# Tuning a nanobody against a Thermoproteus tenax DUF397 protein

The target is a DUF397 domain-containing protein from Thermoproteus tenax, possibly a single domain of it: MIAVLGANARGLPGIREIKSLDELASWELLVVVGDRDLAERVGAAFFTREEWNRFLEVYAAELTKESSRRIDQPPAP

The starting binder is a 120-residue nanobody: EVQLVESGGGLVQPGGSLRLSCAASGFKSILYRMAWFRQAPGKEREFVAESFGSKYTVYGASVVGRFTMSRDDSKNTVYLQMNSLRAEDTAVYYCAALNVLSDPGEYAYWGQGTLVTVSS

The two are predicted to dock like this:
């Protein structure tokens, strides 16, 4: 589960848009878009807006192409 | 089919440098937290580095300042630049991937590893 600050989540599953850090749940991975200094201060993943749009584009395409996550998890070595 | 294939391991002298690569196939690395782990014979697997996004990288305490992880998602590849190598860095180095959009869990995909030996 990703919480994204500073950008739209496009309603995609597993991504939640937040407006402030107070909304962050302890199990969520924080992504900060566009504000590198904030991302560094709070230890969040940083994306530029272009990189985040690319991420969403790739994710949306993967959801359409393949939806069976259980089949795609190989046994641990 | 998902594969992670490490390369670039070898024999190097103390103080030397080495660059590892991990080529991913069967998934898009931009969607994944990518990591390096290592395991010396008879020891527990040790976290080395992980990366998600273009600028965020976390390092294990034993390698911080000496190793640099980077990624090129257009090539589905991650790298580990290892500088100031020591005998203690001798290990099999593994690339691993975690889908950040699934439920929390362990790294789901692992490569077969590449051996790094640091010796005179």
């Amino acid at each position: 589960m990703i919480a994204v600050l500073g950008a739209n989540a496009r309603g995609l599953p597993g991504i939640r848009e937040i407006k402030s850090l107070d909304e962050l749940a302890s199990w969520e991975l924080l992504v900060v878009v566009g504000d590198r200094d904030l991302a560094e201060r709070v230890g969040a993943a940083f994306f530029t807006r272009e990189e985040w749009n690319r991420f969403l584009e790739v994710y949306a395409a993967e959801l359409t192409k393949e939806s069976s996550r259980r089949i795609d998890q190989p046994p641990a070595p | 089919e998902v594969q992670l294939v490490e390369s670039g391991g070898g024999l190097v002298q103390p103080g030397g440098s080495l660059r590892l690569s991990c080529a991913a196939s069967g998934f898009k690395s931009i969607l994944y937290r990518m990591a390096w782990f290592r395991q010396a014979p008879g020891k527990e697997r040790e976290f080395v580095a992980e990366s998600f996004g273009s600028k965020y990288t976390v390092y294990g305490a034993s390698v911080v300042g000496r190793f640099t992880m980077s990624r090129d998602d257009s090539k589905n590849t991650v790298y580990l630049q290892m500088n100031s190598l020591r005998a203690e860095d001798t290990a099999v180095y593994y690339c691993a991937a975690l889908n950040v959009l699934s439920d929390p869990g362990e790294y789901a995909y692992w490569g077969q590893g590449t051996l790094v030996t640091v010796s005179s």

Numbering runs sequentially along each chain, not by an antibody scheme. Every structure and outcome here is a computed prediction, not an experimental finding.

The site is largely hydrophobic. The binder's CDR1 rests on a target helix bearing Phe55, Val58 and Tyr59. CDR2 lies along the target strand around Phe46, with binder Phe52 against target Leu29, Ala45, Phe47 and Phe55. CDR3 meets the target's N-terminus through Val100 and Leu101. Each mutant is made from the working design, the best so far, and compared with it.

## The loops across the hydrophobic face

Is the interaction likely to be reinforced by Ile30Val and Val100Ile in the binder? No, it is likely undermined, and no reliable pose emerges. Ile30 normally rests on target Arg54, Phe55 and Val58, while Val100 touches target Ile2 and Leu29. One side chain loses a carbon and the other gains one, and either could matter.

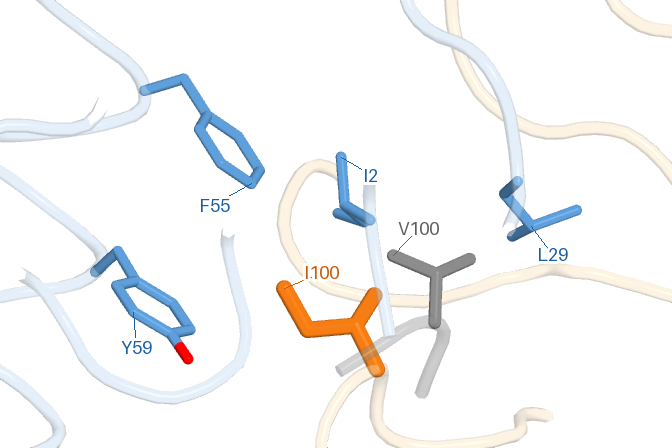
Val100Ile near target Ile2, Leu29, Phe55 and Tyr59, with the old side chain gray, the new one orange and target residues blue. Dashes in these pictures mark polar contacts in a single prediction; the text counts only contacts that most of the models share.

Following Ser54Phe and Tyr56Thr in CDR2, how does the binder compare? It is predicted to bind worse, with no dependable placement. Ser54 hydrogen-bonds to target Glu51 and the Phe46 backbone, and Tyr56 covers target Gly43 to Ala45. The mutant gives up both a small hydroxyl side chain and a broad ring, so the blame cannot be divided.

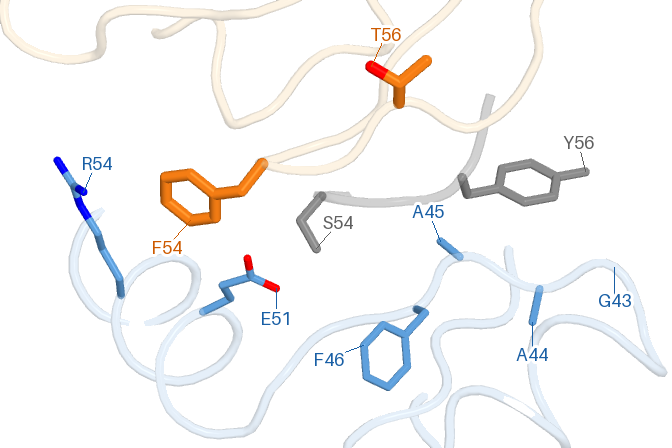
Ser54Phe and Tyr56Thr beside target Gly43 to Phe46, Glu51 and Arg54.

Up, down or flat: what do Asn99Arg and Gly105Met in CDR3 do? Predicted binding goes sharply up, and both substitutions enter the working design. Neither original residue holds a steady contact, nor does Arg99, and Met105 only grazes target Met1 and Trp27. These contacts do not explain so large a gain, though replacing a flexible glycine might steady the loop.

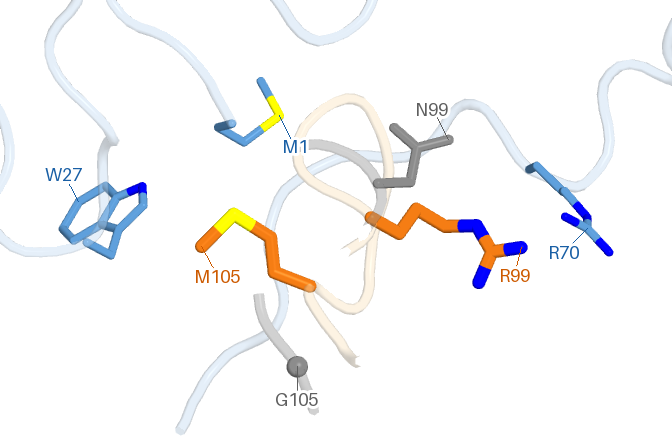
Gly105Met and Asn99Arg with target Met1, Trp27 and Arg70.

Are the binder substitutions Phe52Ile and Asp103Arg likely to strengthen the interaction? No, they likely undermine it severely, leaving the pose uncertain. Phe52 now nestles among target Ile2, Leu29, Val31, Ala45, Phe47 and Phe55, whereas Asp103 has no steady partner. The lost ring is the natural suspect, but the charge reversal comes with it.

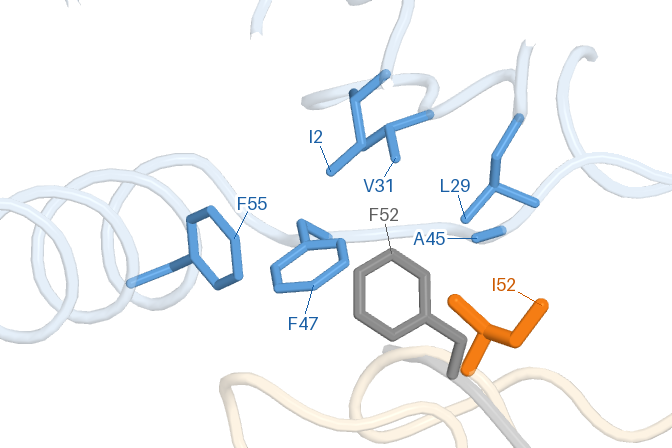
Phe52Ile among target Ile2, Leu29, Val31, Ala45, Phe47 and Phe55.

With Ile30Val alone, how does the binder compare? It is expected to bind comparably, and Ile30 stays. Valine keeps target Val58 but no longer reaches Arg54 or Phe55. That tolerance points toward Val100Ile as the trouble in the first mutant, although the background has since changed.

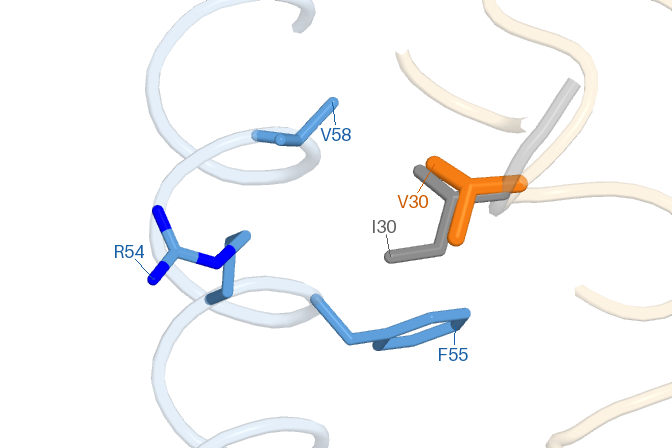
Ile30Val beside target Arg54, Phe55 and Val58.

Which way do Lys28Ser, Ser54Ile and Asp103Arg move predicted binding? Far down, and the binder shifts on the target. Lys28 lies against target Val58 and Glu62, while serine merely brushes Val58. Ile54 keeps the backbone pairing with target Phe46 but can only lean on Glu51, where serine makes a hydrogen bond. Arg103 finds no steady partner. Both lost interactions plausibly contribute.

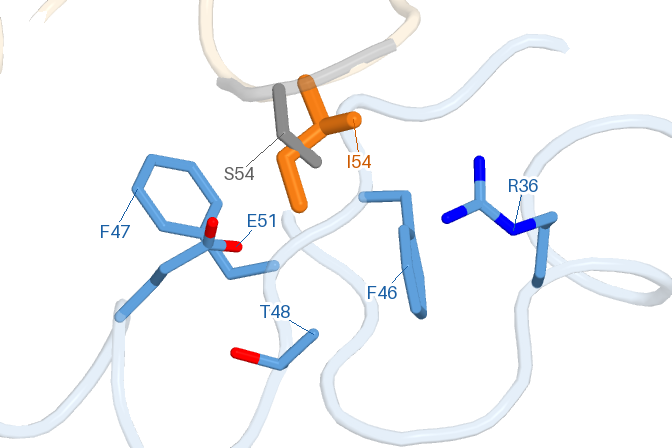
Ser54Ile near target Arg36, Phe46, Phe47, Thr48 and Glu51.

## CDR3 and the target's N-terminus

Is the interface likely to be reinforced by Val100Ile, Leu101Tyr and Ser102Val? No, it is likely much weakened, and no convincing pose remains. The binder's Leu101 fits among target Ile2, Ile15, Phe55 and Tyr59, next to the backbone bond between Val100 and target Met1. Ser102 has no steady contact. All the replacements are larger and may crowd a snug fit.

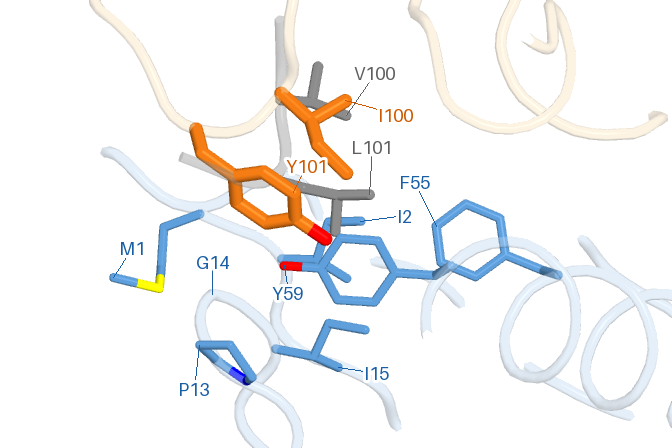
Leu101Tyr and Val100Ile with target Met1, Ile2, Ile15, Phe55 and Tyr59.

Following Ser54Met, Val100Lys and Asp103Tyr, how does the binder fare? It is predicted to bind far worse, and cannot be placed with confidence. Methionine lacks the hydroxyl that Ser54 offers target Glu51, and lysine brings a charge where Val100 meets greasy target Ile2 and Leu29. Either could be costly, and the role of Tyr103 is unresolved.

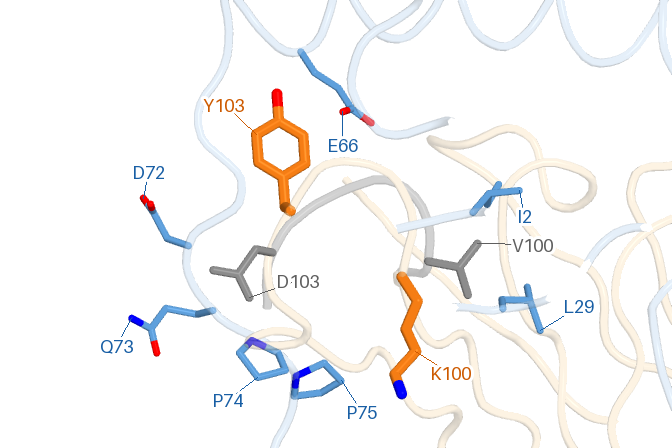
Val100Lys and Asp103Tyr with target Ile2, Leu29, Glu66 and Asp72 to Pro75.

Up, down or flat for the binder's Val58Arg and Val100Leu? The prediction is steeply down, without a trustworthy pose. Binder Val58 has no steady contact to lose, which casts suspicion on position 100. Leucine remains hydrophobic, but it is longer and branches differently, so it may not fit against target Ile2 and Leu29.

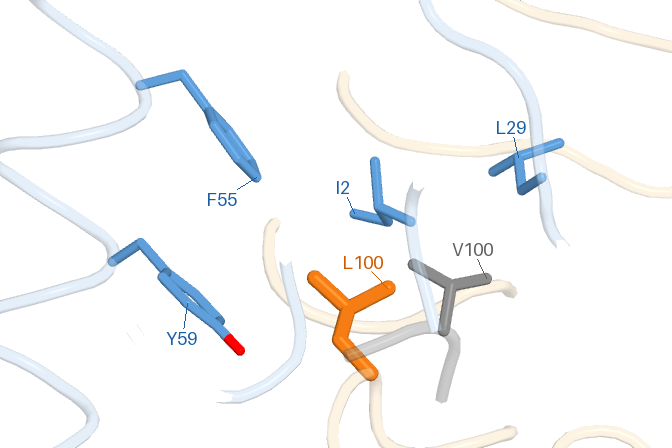
Val100Leu near target Ile2, Leu29, Phe55 and Tyr59.

## CDR2 and its neighbours in CDR1

Is Phe52Ile by itself likely to reinforce the interaction? No, it likely does severe harm, and the model finds no secure pose. This substitution is therefore damaging even without Asp103Arg. Isolated like this, it suggests that hydrophobicity is not enough: the binder needs a broad, flat ring to span target Leu29, Phe47 and Phe55.

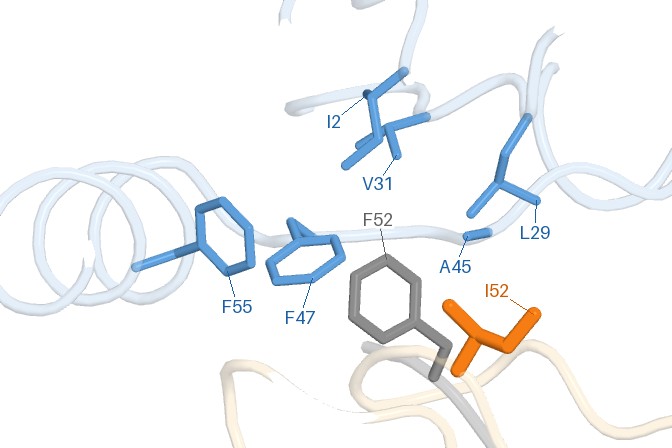
Phe52Ile facing target Ile2, Leu29, Val31, Ala45, Phe47 and Phe55.

After Arg33Lys, Tyr56Glu and Val58Arg, how does the binder compare? It is predicted to bind better, and all three are carried forward. Lys33 grazes target Leu29 as arginine does, Glu56 gives up tyrosine's packing and its hydrogen bond to target Gly43, and Arg58 has no steady contact. The new contacts arise elsewhere: binder Ser102 pairs with the backbone of target Met1, and Met105 settles on target Leu29. No single substitution can claim the credit, but tolerance of Arg58 further implicates Val100Leu in the earlier loss.

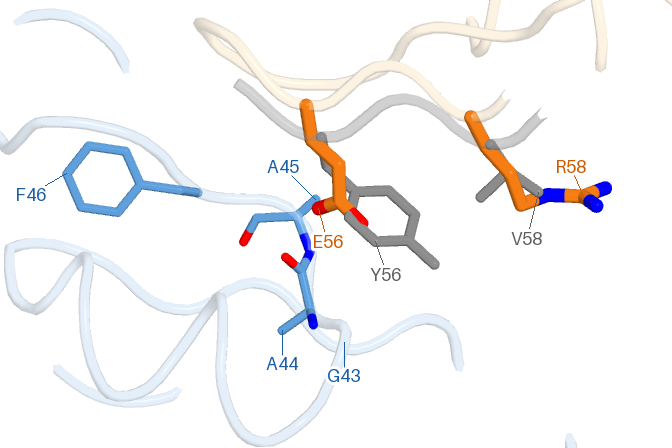
Tyr56Glu and Val58Arg beside target Gly43, Ala44, Ala45 and Phe46.

In which direction do Lys28Ser, Phe52Trp and Arg99Asn take predicted binding? Far down. Ser28 hydrogen-bonds to target Glu62 but loses Val58. Trp52 reaches target Val31 but loses Phe55, which binder Val100 now touches, and Asn99 drops a faint contact with target Pro74. Binder Val100 and Ser102 both lose their backbone bonds to target Met1. The larger ring may displace CDR3, though the change at 99 could also unsettle it.

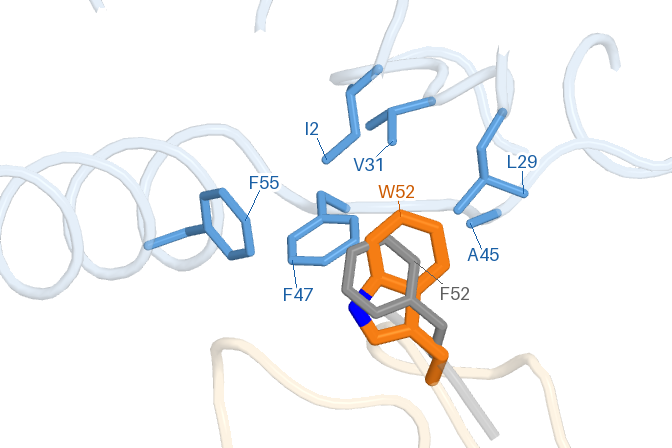
Phe52Trp among target Ile2, Leu29, Val31, Ala45, Phe47 and Phe55.

Is the interaction likely to be reinforced by Ile30Leu? Yes, it likely is, and Leu30 joins the working design. Both side chains touch target Phe55 and Val58, while binder Asp103 gains a hydrogen bond to the backbone of target Met1. Leucine's shape may seat the whole binder more favorably against the helix.

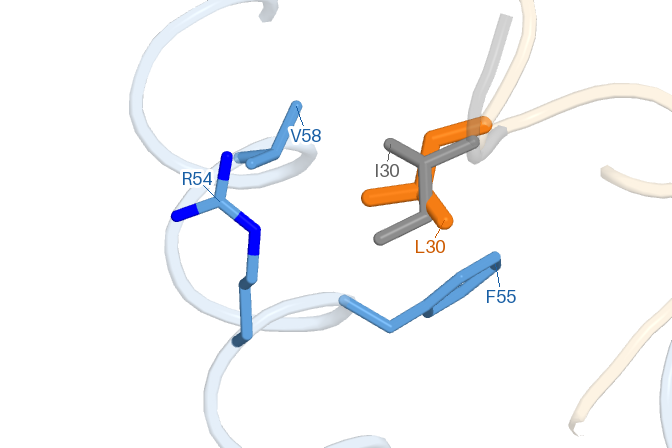
Ile30Leu against target Arg54, Phe55 and Val58.

With Leu30 in place, how does a Phe52Ile mutant compare? It is expected to bind far worse, with its position on the target unresolved. The gains elsewhere apparently cannot replace the ring's packing against target Ile2, Leu29, Ala45, Phe47 and Phe55.

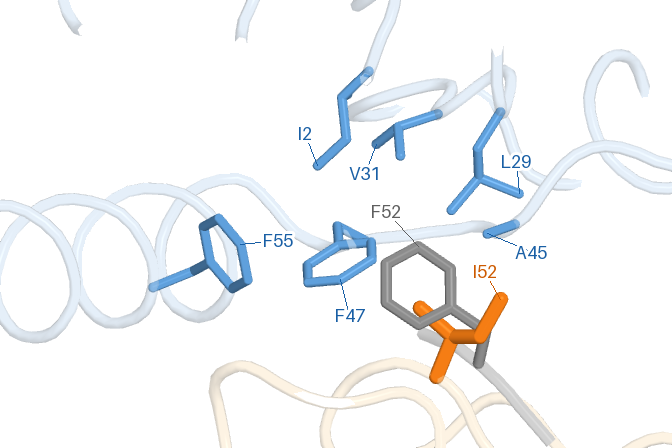
Phe52Ile with target Ile2, Leu29, Val31, Ala45, Phe47 and Phe55.

Up, down or flat when Lys28Ser, Leu30Val and Phe52Ile are combined? Predicted binding is far down, and no firm pose appears. The binder's side chains shrink at positions that cover target Phe55, Val58 and Glu62. Since Phe52Ile alone causes a loss this severe, we learn little about the other two.

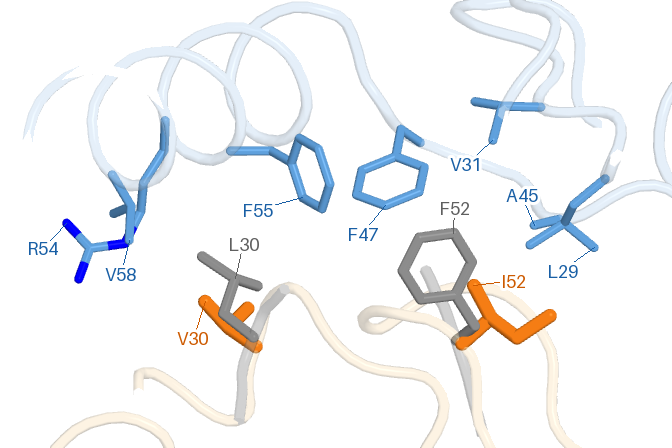
Phe52Ile and Leu30Val laid onto the earlier design's pose, near target Leu29, Phe47, Phe55 and Val58.

Is Lys33Tyr likely to tighten the interaction? No, it likely weakens it greatly, and no credible pose survives. The binder's Lys33 now rests on target Leu29. Arginine and lysine, both flexible and positive, are accommodated here, so a rigid ring may crowd the interface, or the charge may matter.

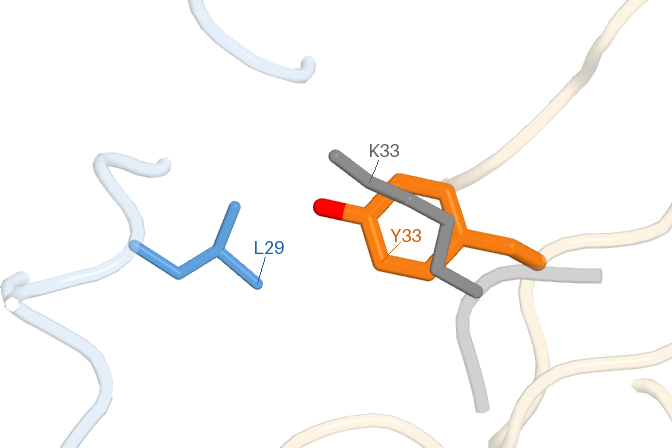
Lys33Tyr beside target Leu29.

## The helix and strand at the rim

Following Leu30Val alone, how does the binder compare? It is predicted to bind worse. Valine keeps target Val58 but loses Phe55, and the bond from binder Asp103 to target Met1 disappears. Valine matches isoleucine earlier yet trails leucine here, suggesting that the benefit lies in leucine's particular shape rather than size alone.

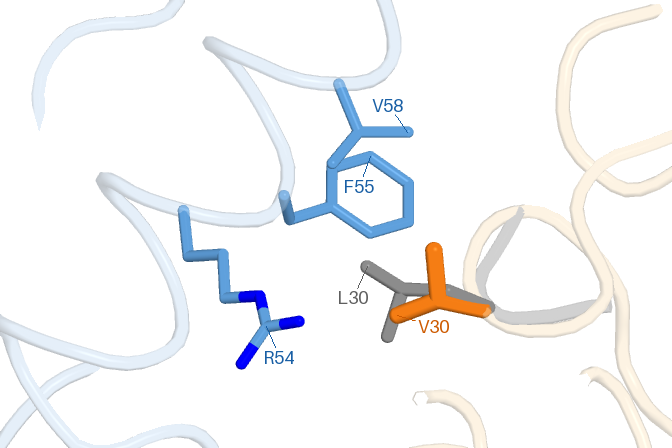
Leu30Val beside target Arg54, Phe55 and Val58.

Does Lys55Gly in CDR2 send binding up, down or leave it flat? Up, by prediction, and Gly55 is kept. The binder's Lys55 has no steady contact by now, though in the starting design it sits close to the like charge of target Arg36. Glycine only skims target Arg36 and Phe46, but the backbone of binder Ser54 gains a hydrogen bond to Arg36. Removing the charge or freeing the turn may allow this approach.

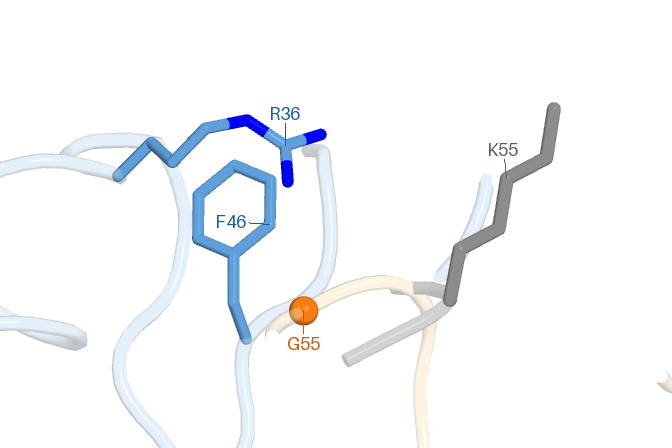
Lys55Gly near target Arg36 and Phe46, with the old binder laid onto the new pose.

Is the interaction likely to be reinforced by Lys28Arg? No, it is likely left as is, and Lys28 stays. Arginine keeps the packing on target Val58 and Glu62 but comes near the positive target Arg54, which may offset any benefit.

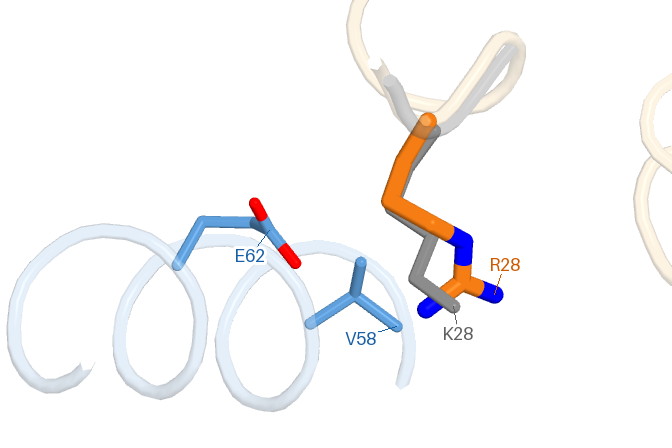
Lys28Arg beside target Val58 and Glu62.

## The whole interface

The best design carries Ile30Leu, Arg33Lys, Lys55Gly, Tyr56Glu, Val58Arg, Asn99Arg and Gly105Met. It has a confidently modelled interface and is predicted to bind far better than the start.

Its sequence is: EVQLVESGGGLVQPGGSLRLSCAASGFKSLLYKMAWFRQAPGKEREFVAESFGSGETRYGASVVGRFTMSRDDSKNTVYLQMNSLRAEDTAVYYCAALRVLSDPMEYAYWGQGTLVTVSS

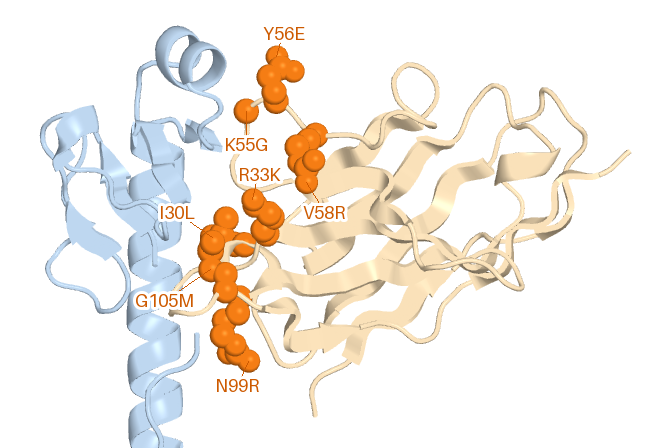
The final complex, with the target pale blue, the binder pale orange and side chains that differ from the start as orange spheres.

The predictions favor a closely fitted hydrophobic centre: binder Phe52 across target Leu29, Phe47 and Phe55, Val100 and Leu101 around target Ile2, and Leu30 and Leu31 on the helix. Phe52 has the firmest evidence, while Leu31 is never varied. At the edges, they favor a long positive residue at binder position 28, a small hydrogen-bonding serine at 54, glycine at 55, and CDR3 bonds to the backbone of target Met1. Arg99 and Met105 are favored as a pair. Binder Glu56 ends up near the like charge of target Glu40, so it may not be ideal.

The predictions argue against isoleucine at binder position 52 and tyrosine at 33. They also caution against tryptophan at 52 and larger residues at 54, 100 or 101, though these appear only alongside other substitutions.